The surface that this nanobody covered on its target, a Fido domain-containing protein from Candidatus Uhrbacteria, was mostly helical, with hydrophobic side chains among polar and charged ones. All structures and binding outcomes described here came from computation, not from measurement.

The target sequence was: MIRYLDLEFVRLTIIPVIRNIFEQYHEPVPQYEDDIDGLRKLEGCLERVKFQYYSTLVSKAAALFISINLGHYFSNGNKRLALGVLVTFLVENHVHFLNLSSESYQQLITDLFPYYMVLHEQQLTGLDYGYYHLAVAVADSKRAGMLHETLKQRVEAFILATTDAERANSH

The starting nanobody was: QVQLQESGGGLVQAGGSLRLSCKASGITRNPHLWTWYRQAPGKERELVALILLAFLKSTVDSVKGRFTISRDNVQNTVYLEMNNLKPEDTAVYYCNAQESLYDGGYWGQGTQVTVSS

Here is the predicted structure of the unmutated complex.
Amino acid sequence: MIRYLDLEFVRLTIIPVIRNIFEQYHEPVPQYEDDIDGLRKLEGCLERVKFQYYSTLVSKAAALFISINLGHYFSNGNKRLALGVLVTFLVENHVHFLNLSSESYQQLITDLFPYYMVLHEQQLTGLDYGYYHLAVAVADSKRAGMLHETLKQRVEAFILATTDAERANSH
Amino acid sequence: QVQLQESGGGLVQAGGSLRLSCKASGITRNPHLWTWYRQAPGKERELVALILLAFLKSTVDSVKGRFTISRDNVQNTVYLEMNNLKPEDTAVYYCNAQESLYDGGYWGQGTQVTVSS
């Protein structure tokens, strides 16, 4: 049985983490709690992935990530929120991340998002490197002209290649 | 079986620094959700820091700017770098690797940090 995140959980656990990151880097702190329309959109996304249209755990995870990353729910902090929700949703469903090298992640990003210039983050390795660049590549997909259904398939492929999600779809 | 081993605690003067480590063994996949908790005598256990990814991490307000959480995915180790320590930071510090934020996960044995005036 898939464990879903609700708005209250995201507001109490994930959003404080994201706000703290912006404060640490002296960036404008996202005003999540004061943006009622943004919160409604986020809740709608969290509820929408429960429907049978999203038939697998990975399809649901990709839908969450893409919708929050690209949906402009908030004025800023959408990429980091999308990552926080994605990672938490996978972890809550007993998904484990494979121990892949930065080079393996780089190759995977290049293969799946060919419009995206491969960037070297000297302070990020492995998992951190891969998911950071996934978030940026997805954010750039509209400018690159990638169709939504293609983007969804590519994000699903990324999740499948970097996790044990296929084996974790039941307890 | 997963086991967590904490190290790096000890006695330090106020204003000093310590670096706590928590190494996971007996795992087949990287733990990717780590927390540090602390418990002072007569107090409830409290969250100190958490890390999901290197850029998705947080510390509680009382230690913000002084404590930094980080992780090493190759060695399955999480760190808590504690600077400008104060007597109120005196506690047993526990590492936790969680499979879910709702569940208890795996705990280390704790390491004592004592900050003297």

Residues were numbered sequentially along each chain, not by an antibody scheme. At the start, the binder's CDR1 loop lay against target V91, H96 and F97, CDR2 spanned target I21, L83 and D128, and CDR3 met target R3, F9 and E92. Each variant was made from, and compared with, the best design so far, called the current lead.

When the binder underwent L56M/L101F/Y102R, the complex was predicted to form far more readily, and this variant became the current lead. Binder F101 kept leucine's contacts with target F9 and E92 while also reaching T13 and T88. Binder R102, although near the like-charged target R3, added a salt bridge to E92 and a hydrogen bond to the Y4 backbone. Binder M56 retained only target I21, losing R80 and L83, so the CDR3 edits seemed the likelier source of the gain.

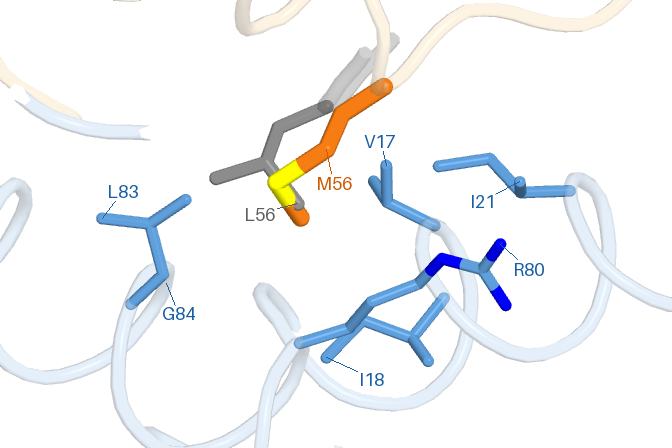
L56M is shown among target residues including I21, R80 and L83, with the old side chain gray, the new one orange and the target's residues blue. The close-ups each come from a single predicted structure, whose polar contacts are dashed; the description keeps to bonds found in a majority of the models.

For N30R/H32N/L53N/F101L, predicted affinity was far down, and the current lead stood. No reliable bound arrangement emerged. Binder H32 had rested on target V87, T88 and V91, and binder F101 on F9, T13 and T88. Removing both rings may have left this largely nonpolar surface poorly covered, though no single edit could be blamed.

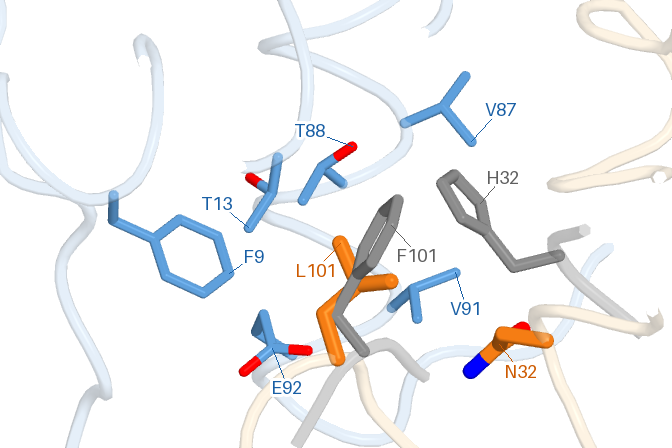
F101L and H32N are shown with target F9, T13, V87, T88, V91 and E92.

With L53G/F55L introduced, the modelled complex was far weaker, and the variant was discarded without a dependable placement. Binder L53 had only grazed target D128, whereas binder F55 had nestled against L83, L124 and Y132. Leucine may have filled that site less well, and glycine may have loosened the loop.

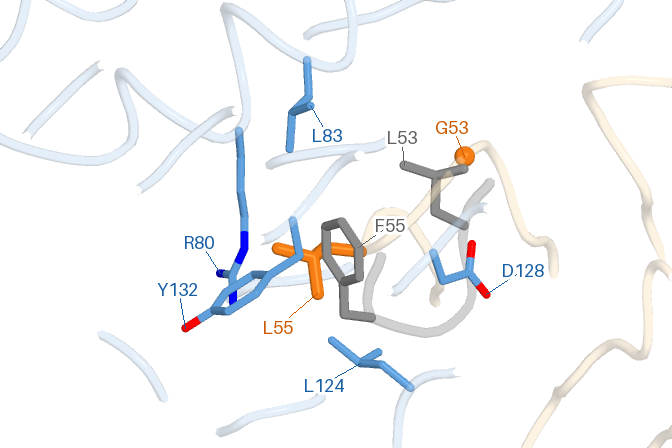
F55L and L53G are shown with target L83, L124, D128 and Y132.

After R29F/L53F, the complex was expected to form more readily, and both edits were kept. Binder position 29 gave up a hydrogen bond to the target V91 backbone and most of its contact with H96. Binder F53, however, reached target V87, F97 and L127, a hydrophobic cluster whose burial plausibly outweighed those losses.

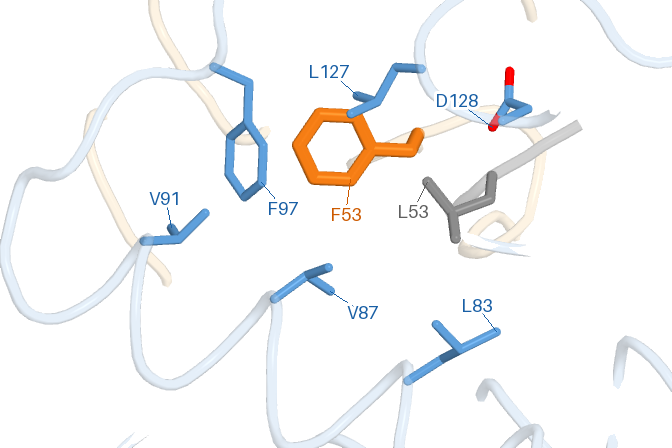
L53F is shown among target residues including V87, F97 and L127.

For H32F/A54S/K57S/Q98R, computed affinity was up, and all four edits entered the current lead. Binder F32 lay on target V87 and V91, trading histidine's H96 contact and hydrogen bond to the V95 backbone for nonpolar packing. Binder S54 kept its backbone hydrogen bond to target D128 and added another through its hydroxyl. Binder position 57 stayed marginal and 98 had no lasting contact, which pointed to the first two edits without separating them.

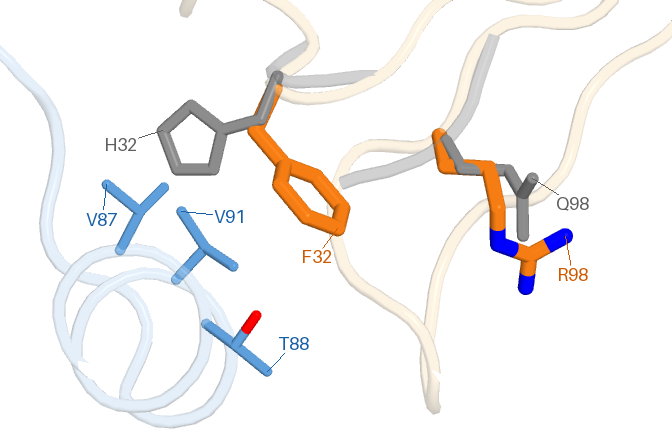
H32F and Q98R are shown with target V87, T88 and V91, the old binder laid onto the new pose.

Once F55R/M56L was introduced, the predicted complex was much weaker, with no trustworthy pose, and neither edit was kept. Binder M56 had by now settled against target I21, R80 and L83, as the original leucine had. Suspicion therefore fell more on F55R, which put a charge where a ring had met target L83, L124 and Y132; the nearby D128 apparently did not compensate.

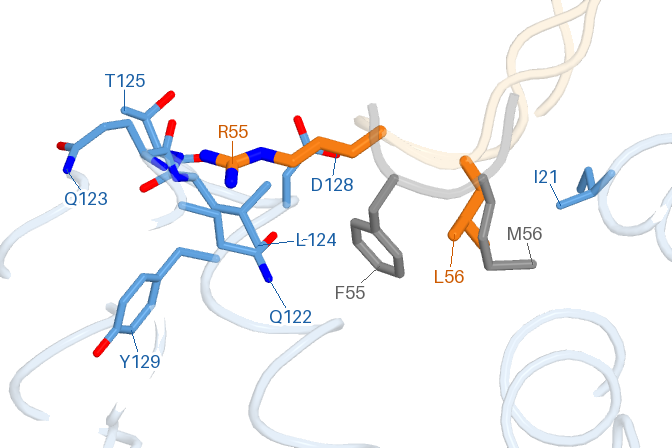
F55R and M56L are shown with target I21, L124 and D128, the variant laid onto the earlier design's pose.

When the binder received N30R/F101E, the complex was predicted to form far less readily, and the current lead was unchanged. The variant could not be placed with confidence. Binder N30 had offered no stable contact to lose, but glutamate at 101 would have removed the ring from target F9, T13 and T88 and brought negative charge near E92, a likely mismatch.

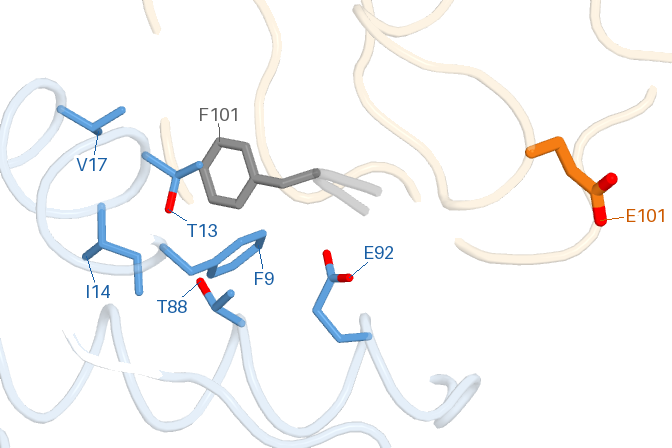
F101E is shown with target F9, T13, T88 and E92, the variant superimposed on the earlier design's pose.

For T28S/N30R/E99L, predicted affinity rose, and the variant became the current lead. Binder R30 now lay against target F97 and L127, presumably helped by arginine's long aliphatic stem. Binder position 28 remained unengaged, and 99 still only brushed target V91. N30R had appeared in two rejected variants, so its companion edits, or the different background, probably explained those results.

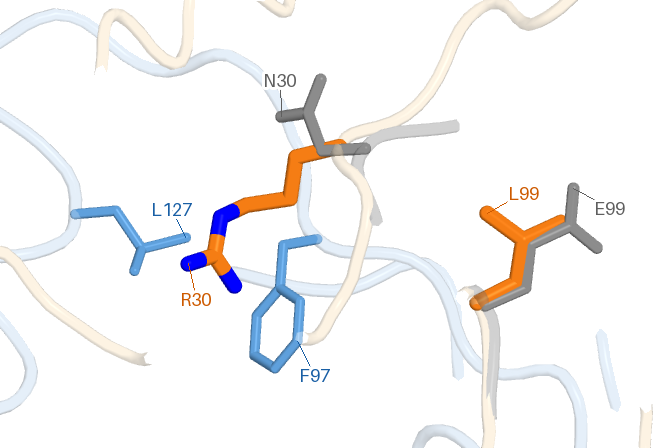
N30R and E99L are shown with target F97 and L127.

With L50G/S54D/S100A in place, the modelled complex was far weaker, and the variant, lacking a credible pose, was dropped. Aspartate at binder 54 would have faced target D128 with a like charge where serine had supplied a hydrogen bond. Glycine also removed the binder side chain that had covered target N20 and I21, while alanine trimmed one that had met V91 and E92. Any of these could have contributed.

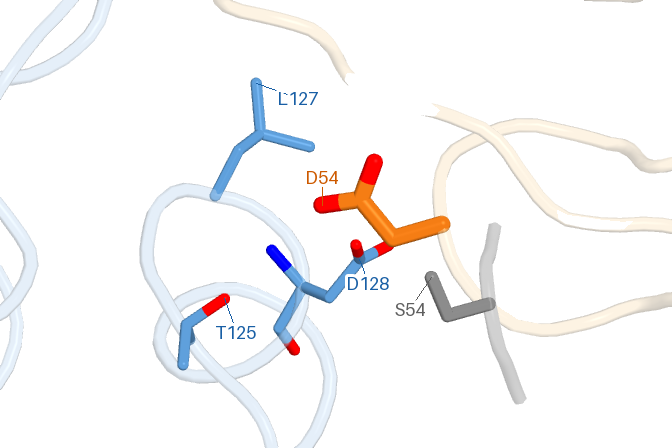
S54D is shown with target T125, L127 and D128, the variant laid onto the earlier design's pose.

After F29M/S57W/L99F, the complex was expected to form less readily, and the current lead was retained. Binder W57 gained packing with target Q24 and a hydrogen bond to Y25, while positions 29 and 99 kept their contacts. Elsewhere, binder R30, F32 and L33 lost touch with target F97, T88 and V17, respectively. The bulky tryptophan may have won its local contacts by shifting the rest of the binder.

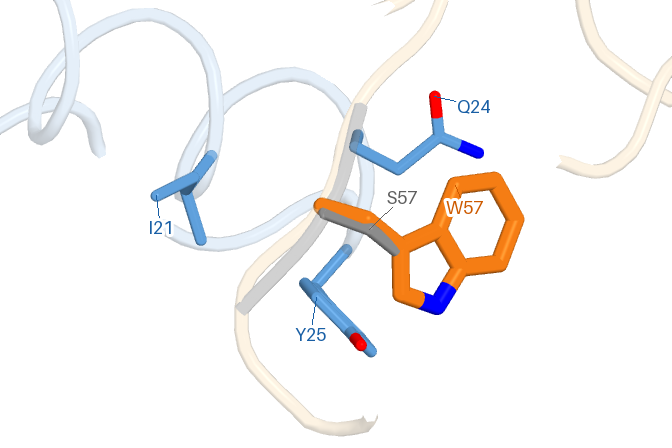
S57W is shown with target I21, Q24 and Y25.

For F29L/F32M/F55L/S100V, computed affinity fell steeply, and the edits were set aside. Three binder rings disappeared together, from target H96, from the V87 and V91 patch, and from the site around L83 and Y132. No reliable structure was available to inspect, but the result suggested that hydrophobicity without matching shape was insufficient.

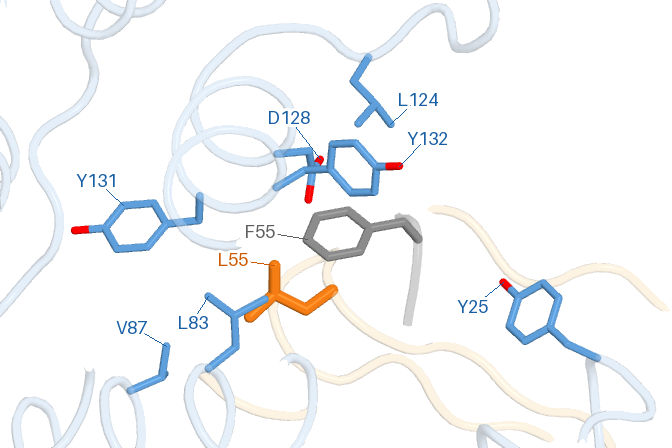
F55L is shown with target L83, L124 and Y132, the variant superimposed on the earlier design's pose.

When P31V was introduced, the predicted complex was tighter, and the edit was carried forward. Neither proline nor valine made lasting contact with the target, so local contacts did not explain the gain. Binder framework residue N73 acquired a hydrogen bond to target D128, perhaps because removing the proline let the loops settle differently.

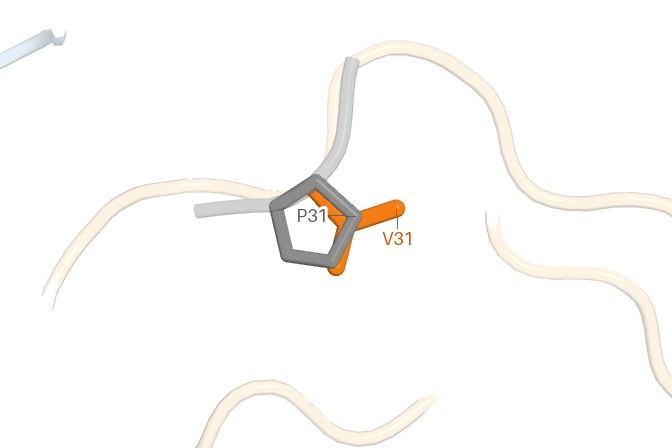
P31V is shown with no target residue close enough to be drawn.

When the binder underwent F53W/S57N/S58I/R102A, the complex was predicted to form far less readily, and the current lead held. The variant's position was uncertain. Alanine could not reproduce binder R102's salt bridge to target E92 or its hydrogen bond to Y4, and isoleucine lacked the hydroxyl that had bonded to the target N20 backbone. Tryptophan may also have crowded target V87, L127 and Y131.

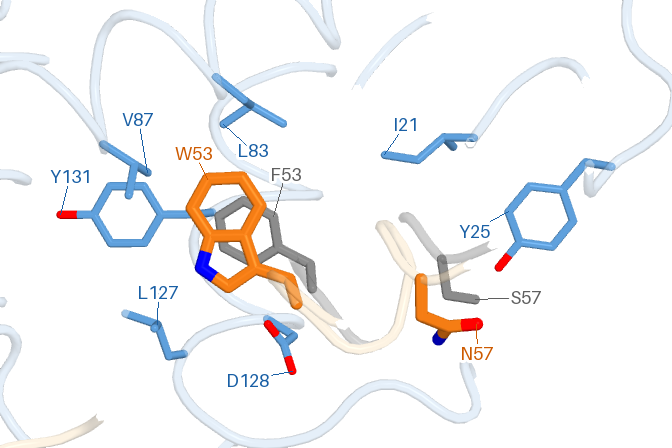
F53W and S57N are shown with target I21, Y25, V87, L127 and Y131.

For F101L/R102K, predicted affinity was far lower, and the variant was rejected. Binder L101 still touched target T13 and I14 but no longer reached F9 or T88. Binder K102 remained against target F9 and E92, yet lost the salt bridge and the hydrogen bonds to Y4 and E92. Conserving hydrophobicity and charge apparently did not replace the geometry of the ring and the guanidinium group.

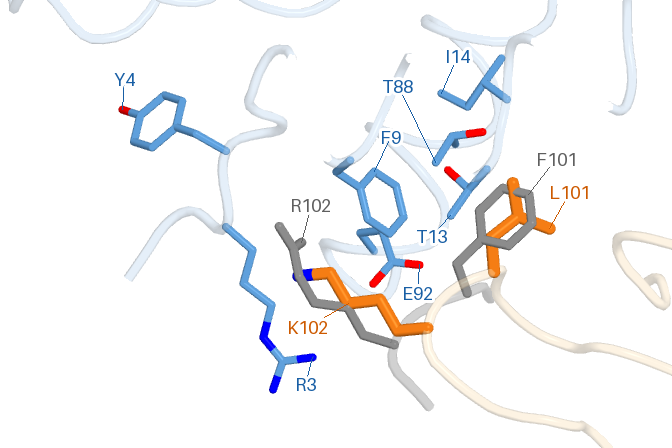
F101L and R102K are shown with target Y4, F9, T13, T88 and E92.

With F29R/S58R/T59V/L99P introduced, the modelled complex was much weaker, and the edits were not kept. Binder R58 gained a salt bridge to target E23, but V59 lost threonine's hydrogen bonds to target Q24. Binder position 29 still met target H96. In CDR3, S100 lost its packing with target E92 and D103 its salt bridge to target R3, possibly because proline at 99 distorted the loop.

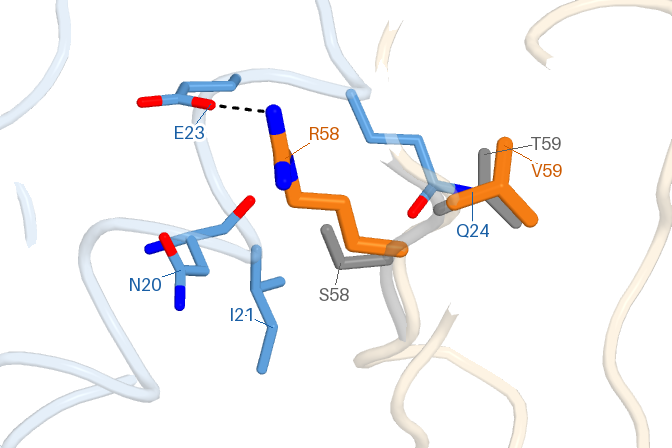
S58R and T59V are shown with target N20, I21, E23 and Q24.

The best design overall was the lead established by P31V, predicted to bind far better than the start. It carried T28S/R29F/N30R/P31V/H32F/L53F/A54S/L56M/K57S/Q98R/E99L/L101F/Y102R.

Its sequence was: QVQLQESGGGLVQAGGSLRLSCKASGISFRVFLWTWYRQAPGKERELVALILFSFMSSTVDSVKGRFTISRDNVQNTVYLEMNNLKPEDTAVYYCNARLSFRDGGYWGQGTQVTVSS

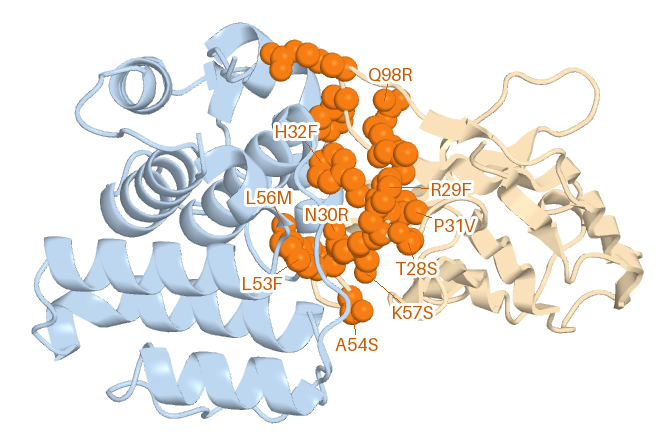
The whole final complex is shown with the target pale blue, the binder pale orange and the side chains that differ from the start as orange spheres.

Taken together, the predictions favored phenylalanine on the target's hydrophobic patches: binder F32 on V87 and V91, F53 on V87, L127 and Y131, F55 on L83, L124 and Y132, and F101 on F9, T13, I14 and T88. Long side chains at binder 30 and 56 extended that packing. Around it, they favored precise polar partners: binder R102 for target E92 and the Y4 backbone, S54 for target D128, and small hydroxyl residues at 58 and 59 for target N20 and Q24. Valine was preferred to proline at binder 31, the only edit tested alone; the other preferences were inferred from grouped edits. On that evidence, the changes to avoid were smaller or charged replacements for the rings at binder 55 and 101, acids facing target E92 or D128, loss of the arginine at binder 102, and new peripheral contacts gained at the expense of established ones.